# Editing a minibinder against a Spirodela Bet v I family protein

The surface our binder covers runs along a target helix and spreads onto neighbouring loops, mixing hydrophobic side chains with acidic and polar ones. It belongs to a Bet v I/Major latex protein domain-containing protein from Spirodela intermedia. Every structure and binding effect here is computed rather than measured.

Target sequence, possibly a single domain: MGKKGKMEVEVEVKSSAERFWSAIAESTELFPKALPQQFKSIRTLEGDGKSPGSLRLIQYAPGTPVVTFTKERIETMDEAGKTVSYSVVGGEMASFYSTFKATLRVAAAKKDDEEEEGALVTWAVEYEEKAPHEALDPALFTHAAAQTFRELDAYLLKN

Starting binder, 87 residues: SDRRFEGYRVLRRIRESGLTLDEAIDELIERARAETDPERKKALYRPLAFLARLLLPDDEDLRAAFESDDAESRERIVEALEERRRQ

Computed backbone of the complex, before any changes:
Amino acid sequence: MGKKGKMEVEVEVKSSAERFWSAIAESTELFPKALPQQFKSIRTLEGDGKSPGSLRLIQYAPGTPVVTFTKERIETMDEAGKTVSYSVVGGEMASFYSTFKATLRVAAAKKDDEEEEGALVTWAVEYEEKAPHEALDPALFTHAAAQTFRELDAYLLKN
Amino acid sequence: SDRRFEGYRVLRRIRESGLTLDEAIDELIERARAETDPERKKALYRPLAFLARLLLPDDEDLRAAFESDDAESRERIVEALEERRRQ
Repeated sequence: MGKKGKMEVEVEVKSSAERFWSAIAESTELFPKALPQQFKSIRTLEGDGKSPGSLRLIQYAPGTPVVTFTKERIETMDEAGKTVSYSVVGGEMASFYSTFKATLRVAAAKKDDEEEEGALVTWAVEYEEKAPHEALDPALFTHAAAQTFRELDAYLLKN
Repeated sequence: SDRRFEGYRVLRRIRESGLTLDEAIDELIERARAETDPERKKALYRPLAFLARLLLPDDEDLRAAFESDDAESRERIVEALEERRRQ
């Protein structure tokens, strides 16, 4: 049995928690438009693409390192808590991990003494590798996720 | 053989020795430059290009380098990572 672990990254964004979460909730349609250098398309294969049990196919833009596609099954959706969890069940990642479950949470955040609205985005992964030392370092994926959230925030601030 | 992931596994082994990501990048650069087998050199270069894309997102001069796989583009990416390290 391969190595188990947990990792997370936190990203401060300038968009409000409500706006950032809305973008996540609409990611099936939004991400290929907002982040075309990362996402070629996202399609719902099963379910409505938002509720637990939904299965989505993410096809990454050409030249994206490591991954060409993933299949993601939504495990939980907490709209009030702005939290979604999902498991990667297809694609290159699934060949390395028997379990790769991510939880994304968006929380309102006040900055300094100003009452300006912003958010803290937390992306946490629980994983189990299929074989010792054959999977890629999960830290690479937390760095990639953090950059995706920063670029999404930049998009939201301009649009 | 799936050499697409070979460089990423090398990077992971370097990191497992206790190095920070930045220190591991430095070590991987040294290994990539010293590598004489063209296919292994290409494989070691892939994680360096990926990390440059993540760590230097505002460097517009690198965008063309990410889309090419020639020796000049590889060296441009490595030099940018080294310059970032010194700052």

All edits are to the binder. Each design is compared with the baseline, the best design so far.

## R12L and P57Y

Would R12L with P57Y be a step backward for this binder?

Prediction: Yes, binding worsens.

In the binder's first helix, Arg12 forms a salt bridge with target Glu129 and a hydrogen bond to the Ala135 backbone. Leucine can do neither, and simply rests against target His133 and Asp137. Binder loop position 57 touches target Gln147 as either proline or tyrosine, so the lost polar contacts are the likelier cause.

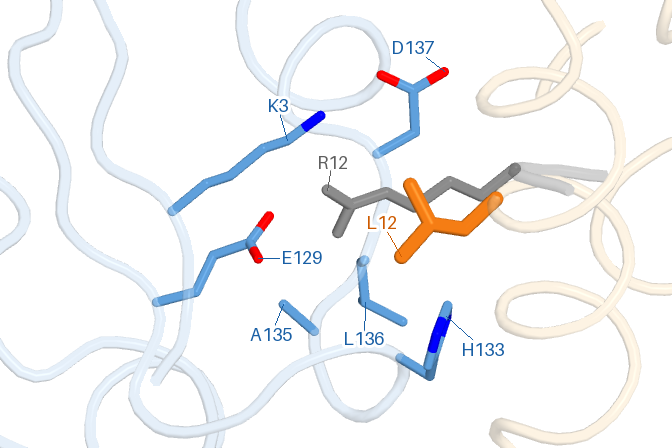
R12L near target Glu129, Ala135 and Asp137, with the old side chain gray, the new one orange and target residues blue. Each close-up shows one of several predicted models, with close polar atoms joined by dashes; the text goes by what most predictions agree on, which may be fewer bonds.

## R4Y and L21T

Can R4Y with L21T be regarded as beneficial for engaging the target?

Prediction: No, it is detrimental.

Arg4, in the binder's opening loop, pairs with target Glu92. Uncharged tyrosine lies against target Thr68 instead. In the binder's second helix, the smaller Thr21 loses leucine's contact with target His143. The bridge from binder Arg9 to target Glu134 also disappears, and any of these losses could contribute.

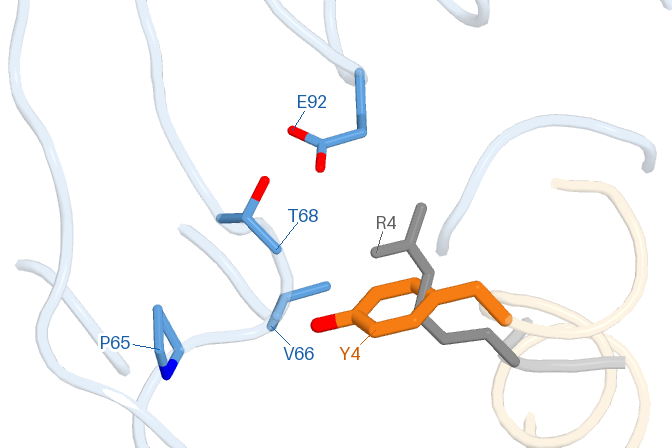
R4Y with target Val66, Thr68 and Glu92.

## L11F and L51W

Where does the L11F and L51W variant land relative to the baseline?

Prediction: Far above it.

Both leucines, in the binder's first and third helices, only graze target Leu140. Phe11 now packs against Asp137 and Leu140, while Trp51 covers Ala139, Leu140 and His143. The larger rings probably bury surface that leucine leaves exposed, though we cannot divide the credit. Both edits enter the baseline.

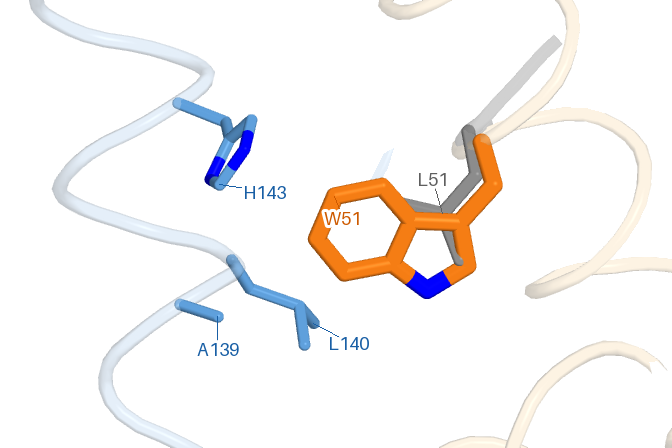
L51W beside target Ala139, Leu140 and His143.

## R4L, R9K, R15M and F50V

Do R4L, R9K, R15M and F50V weaken or strengthen binding?

Prediction: They weaken it greatly.

No reliable bound arrangement emerges, so we reason from the old contacts. Leucine and methionine cannot keep the salt bridges from binder Arg4 and Arg15 to target Glu92 and Asp137. Valine offers less surface than Phe50, which covers target Pro65, Val66 and Leu140 from the binder's third helix. Binder Arg9 has little contact to lose.

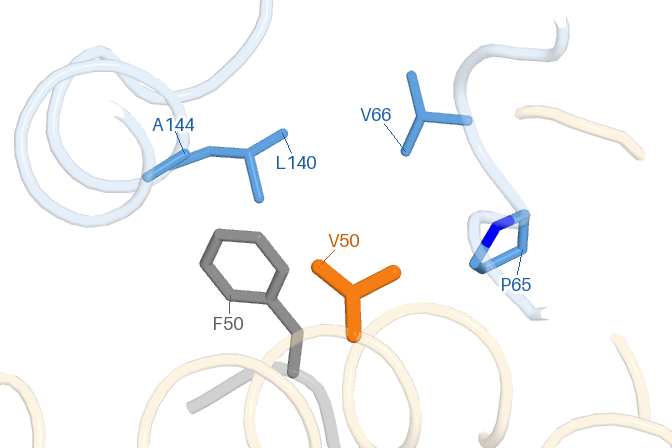
F50V with target Pro65, Val66, Leu140 and Ala144.

## R15N and E16D

If the baseline acquires R15N and E16D, which way does binding move?

Prediction: Sharply downward, most likely.

In the binder's first helix, Asn15 hardly reaches target Asp137, arginine's former partner. The shorter Asp16 gives up glutamate's hydrogen bond to target His133 and sits near Asp137. Repulsion thus appears to replace attraction, and binder Phe11 and Trp51 lose packing too.

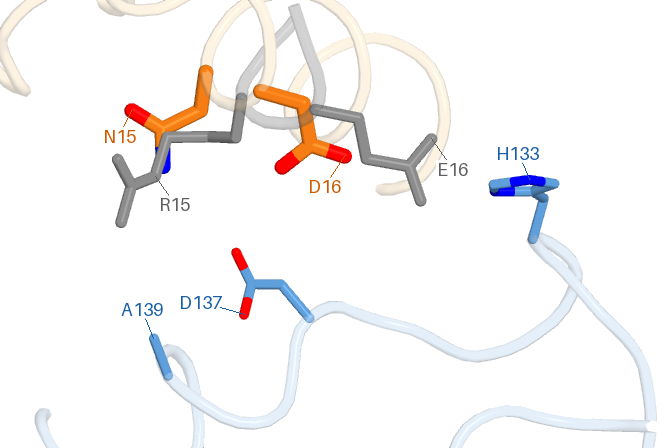
R15N and E16D near target His133 and Asp137.

## E30R and K42A

Are E30R and K42A expected to enhance or reduce affinity?

Prediction: Neither; it stays about the same.

These positions, in the binder's second and third helices, make no lasting target contact before or after. That probably explains why even a charge reversal matters so little. The baseline stands.

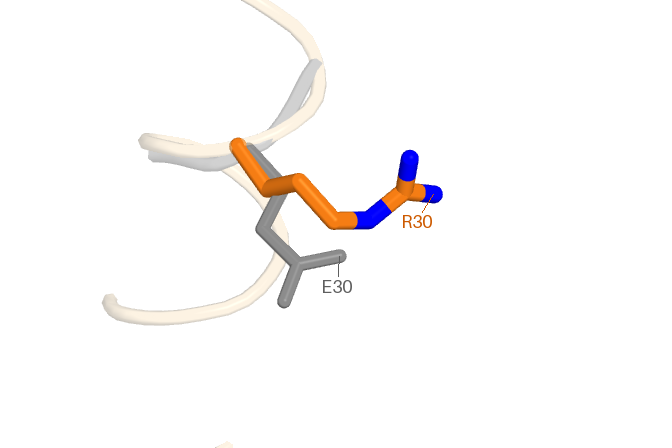
E30R, with no target residue close enough to draw.

## R4W, F11K, R53Y and L55N

Would R4W, F11K, R53Y and L55N set the binder back?

Prediction: Yes, binding worsens severely.

The model cannot place this binder convincingly. Trp4 lacks the charge to pair with target Glu92, and Lys11 removes a ring from target Leu140. In the binder's third helix, Arg53 and Leu55 originally touch target Pro65 and, faintly, His143. We cannot blame any one edit.

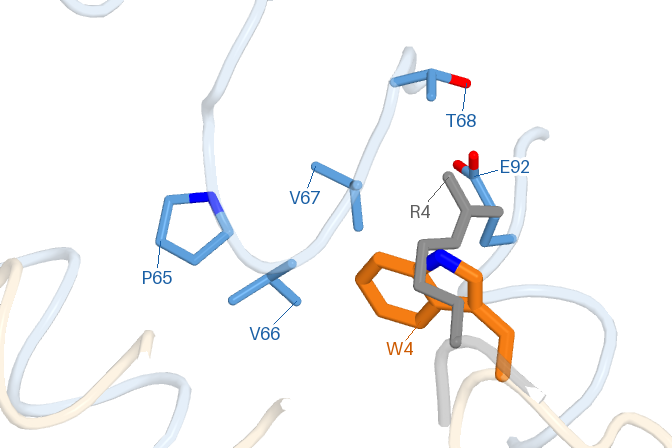
R4W near target Val66, Thr68 and Glu92.

## F5Y, Y8M, R12S and W51Y

Can F5Y, Y8M, R12S and W51Y be considered beneficial?

Prediction: No, they are highly detrimental.

In the baseline's first helix, Phe5 packs against target Val66, Glu92 and Phe96, and Tyr8 against Val66, Leu136 and Leu140. The edits alter both rings, shrink binder Trp51 and leave position 12 too short for target Glu129. The combined disruption may explain why no dependable complex results.

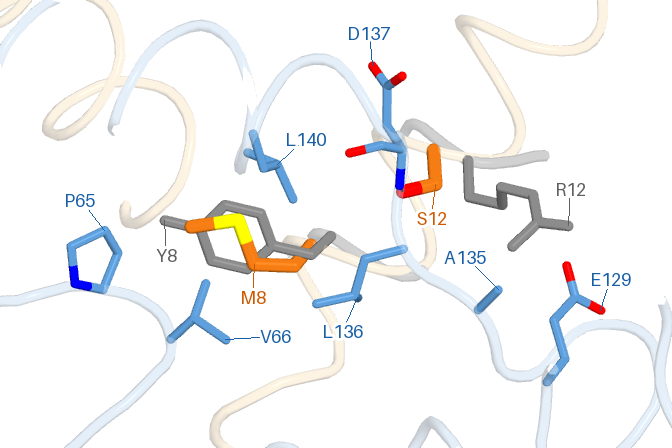
R12S and Y8M with target Val66, Glu129, Leu136 and Leu140.

## R12Q, R53E, L54I and L55H

Where do R12Q, R53E, L54I and L55H leave the design relative to the baseline?

Prediction: Far below it.

Gln12 can form hydrogen bonds but cannot replace the salt bridge to target Glu129. The other edits rework the binder's third helix, where Leu54 lies against target His143, Ala144 and Gln147, and Arg53 against Pro65. The new placement is uncertain, so the cause remains open.

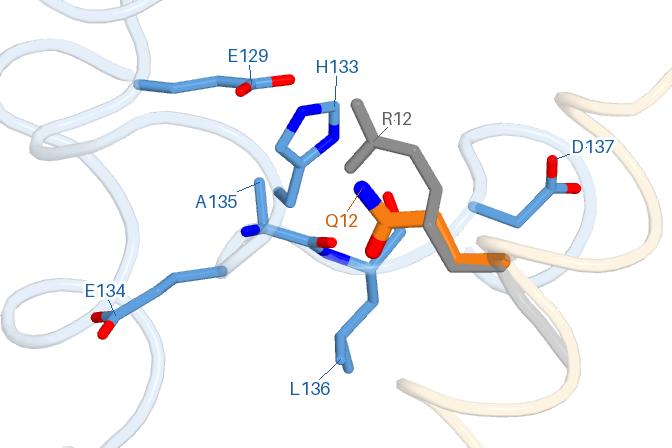
R12Q, laid onto the earlier design's pose, near target Glu129 and Ala135.

## R12M and F50Y

Does R12M with F50Y weaken or strengthen binding?

Prediction: It weakens binding substantially.

Binder Met12 packs along target Ala135, Leu136 and Asp137, but loses arginine's salt bridge and backbone hydrogen bond. Binder Tyr50 keeps target Pro65 and Leu140 while losing Val66, and Phe11 slips off Leu140. Packing alone seems a poor substitute for Arg12, although the added hydroxyl at 50 may also cost something.

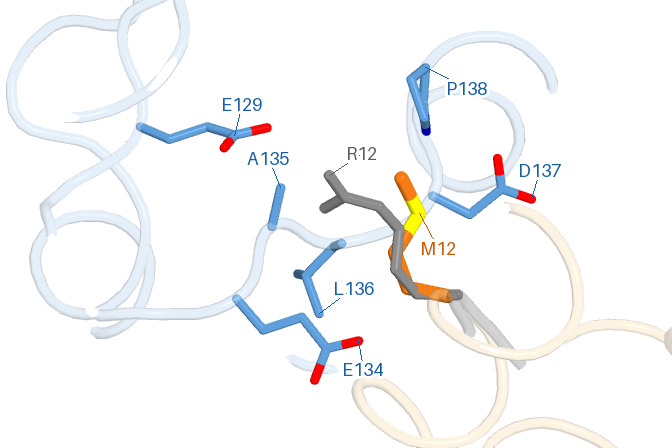
R12M with target Glu129, Ala135, Leu136 and Asp137.

## F5L and E16V

Suppose the baseline takes on F5L and E16V: where does binding go?

Prediction: Steeply downward, most likely.

Leu5 stays hydrophobic but lacks the broad ring that meets target Val66 and Phe96. Val16 cannot accept a hydrogen bond from target His133. Either could matter, and there is no trustworthy bound structure to tell us which.

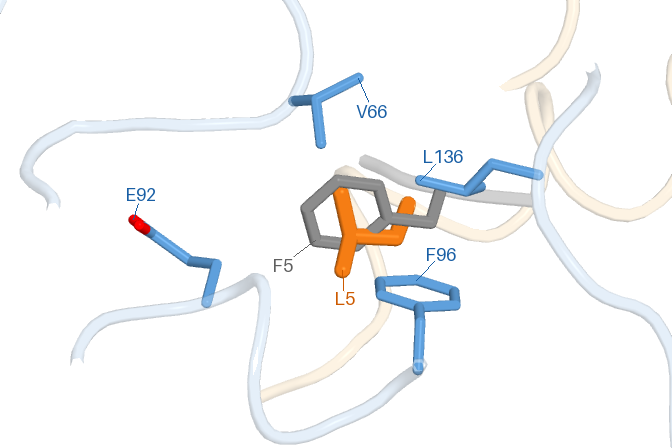
F5L among target Val66, Glu92, Phe96 and Leu136.

## R4I and E16L

Is R4I with E16L expected to be affinity-enhancing or affinity-reducing?

Prediction: Expected to be reducing.

The original side chains engage target Glu92 and His133, while neither hydrophobic replacement finds a steady partner. Binder Arg12 gains a salt bridge to target Asp137 but loses its hydrogen bond to Ala135. Positions 4 and 16 appear better suited to polar partnerships.

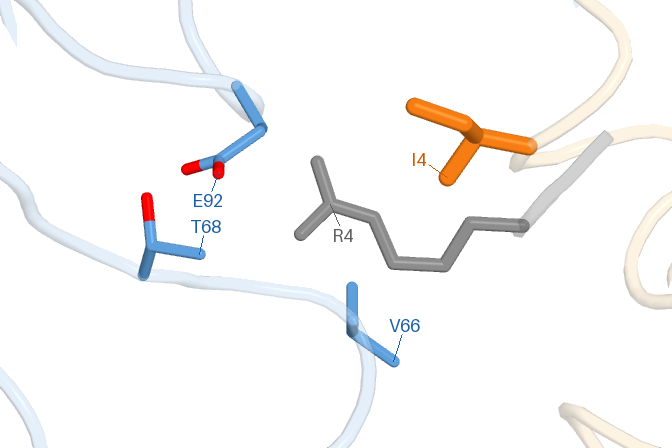
R4I near target Val66, Thr68 and Glu92.

## R4K, A49R, R53Y and L54V

Would R4K, A49R, R53Y and L54V be a step backward?

Prediction: No, a step forward.

Lys4 preserves the salt bridge to target Glu92 and adds contact with Thr68. In the binder's third helix, Arg49 reaches target Thr64, where alanine has no partner. Tyr53 leaves Pro65 to pack against target Gln38, Thr64 and Gln147, hydrogen-bonding to Gln38 and Glu151. Val54 keeps target His143 and Gln147, while binder Phe50 picks up Ala144. Binder Arg46 also gains a hydrogen bond to the target's Val66 backbone, though Phe11 loses Leu140.

Tyrosine's ring and hydroxyl plausibly suit this polar patch, but R53Y also appears in an earlier, much poorer design, so its companions matter. All four edits enter the baseline.

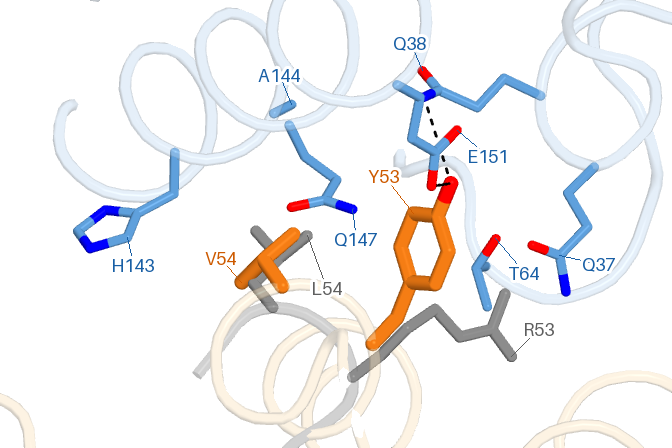
R53Y and L54V with target Gln38, Thr64, His143, Gln147 and Glu151.

## Y8N, R9L, F11W and R15K

Can Y8N, R9L, F11W and R15K be counted as helpful?

Prediction: No, they are strongly detrimental.

Asn8 removes the ring lying against target Val66, Leu136 and Leu140, a plausible cause. Trp11 adds bulk and Lys15 changes the charged group beside target Asp137, while Leu9 replaces a marginal contact. Without a credible docked structure, we cannot separate these effects.

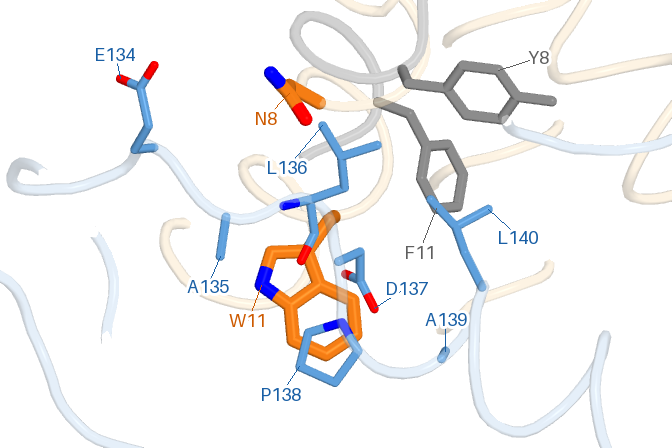
Y8N and F11W, laid onto the earlier design's pose, near target Leu136, Asp137 and Leu140.

## F5Y, Y8E, R12W and R49T

Where does the F5Y, Y8E, R12W and R49T variant land against the baseline?

Prediction: Far beneath it.

The model finds no convincing way to bind. Glu8 would bring charge to hydrophobic target Val66 and Leu140, and Tyr5 a hydroxyl near Phe96. Trp12 cannot form the salt bridge with target Glu129, and Thr49 may fall short of Thr64.

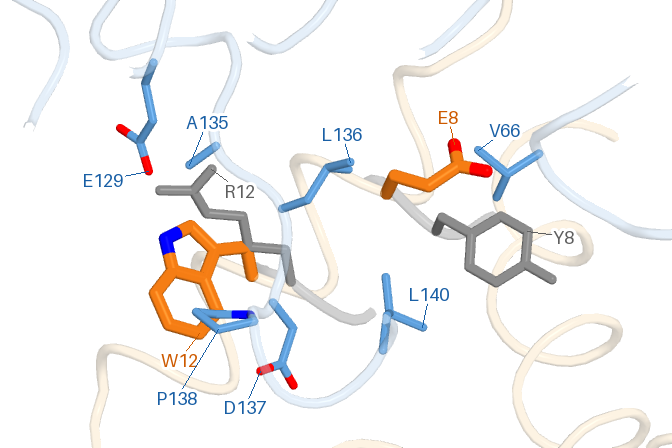
R12W and Y8E with target Val66, Glu129, Leu136 and Leu140.

## The resulting binder

The best design carries R4K, L11F, A49R, L51W, R53Y and L54V. It is predicted to bind far better than the start, with a confidently modelled interface.

Final sequence: SDRKFEGYRVFRRIRESGLTLDEAIDELIERARAETDPERKKALYRPLRFWAYVLLPDDEDLRAAFESDDAESRERIVEALEERRRQ

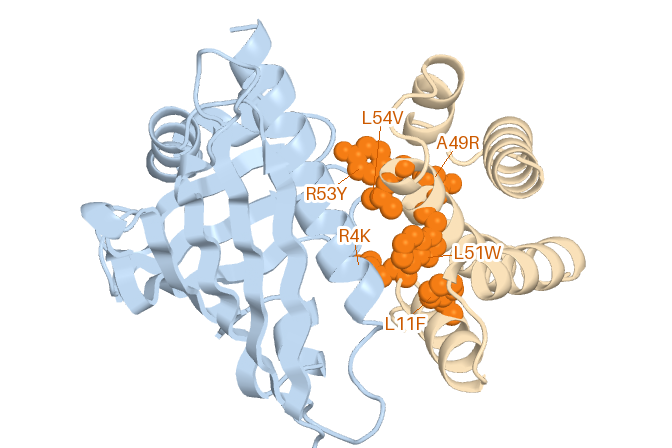
The final complex, with the target pale blue, the binder pale orange and side chains that differ from the start as orange spheres.

## What this target wants

The predictions favor aromatic coverage of the target's hydrophobic centre: binder Phe5 and Tyr8 around Val66 and Leu136, Phe50 and Trp51 around Leu140, and Phe11 beside Asp137.

Around it, they favor matched polar partners: lysine or arginine at binder position 4 for target Glu92, Arg12 for Glu129 and the Ala135 backbone, Arg15 for Asp137, and Glu16 for His133. Binder Arg49, Tyr53 and Val54 suit the surface spanning target Thr64, Gln38 and Gln147.

They argue against neutralizing binder positions 4, 12 or 15, making 16 hydrophobic, bringing an acid close to target Asp137, or shrinking the central rings or making them more polar. Because edits always come in groups, these preferences are inferences about combinations, and real binding remains untested.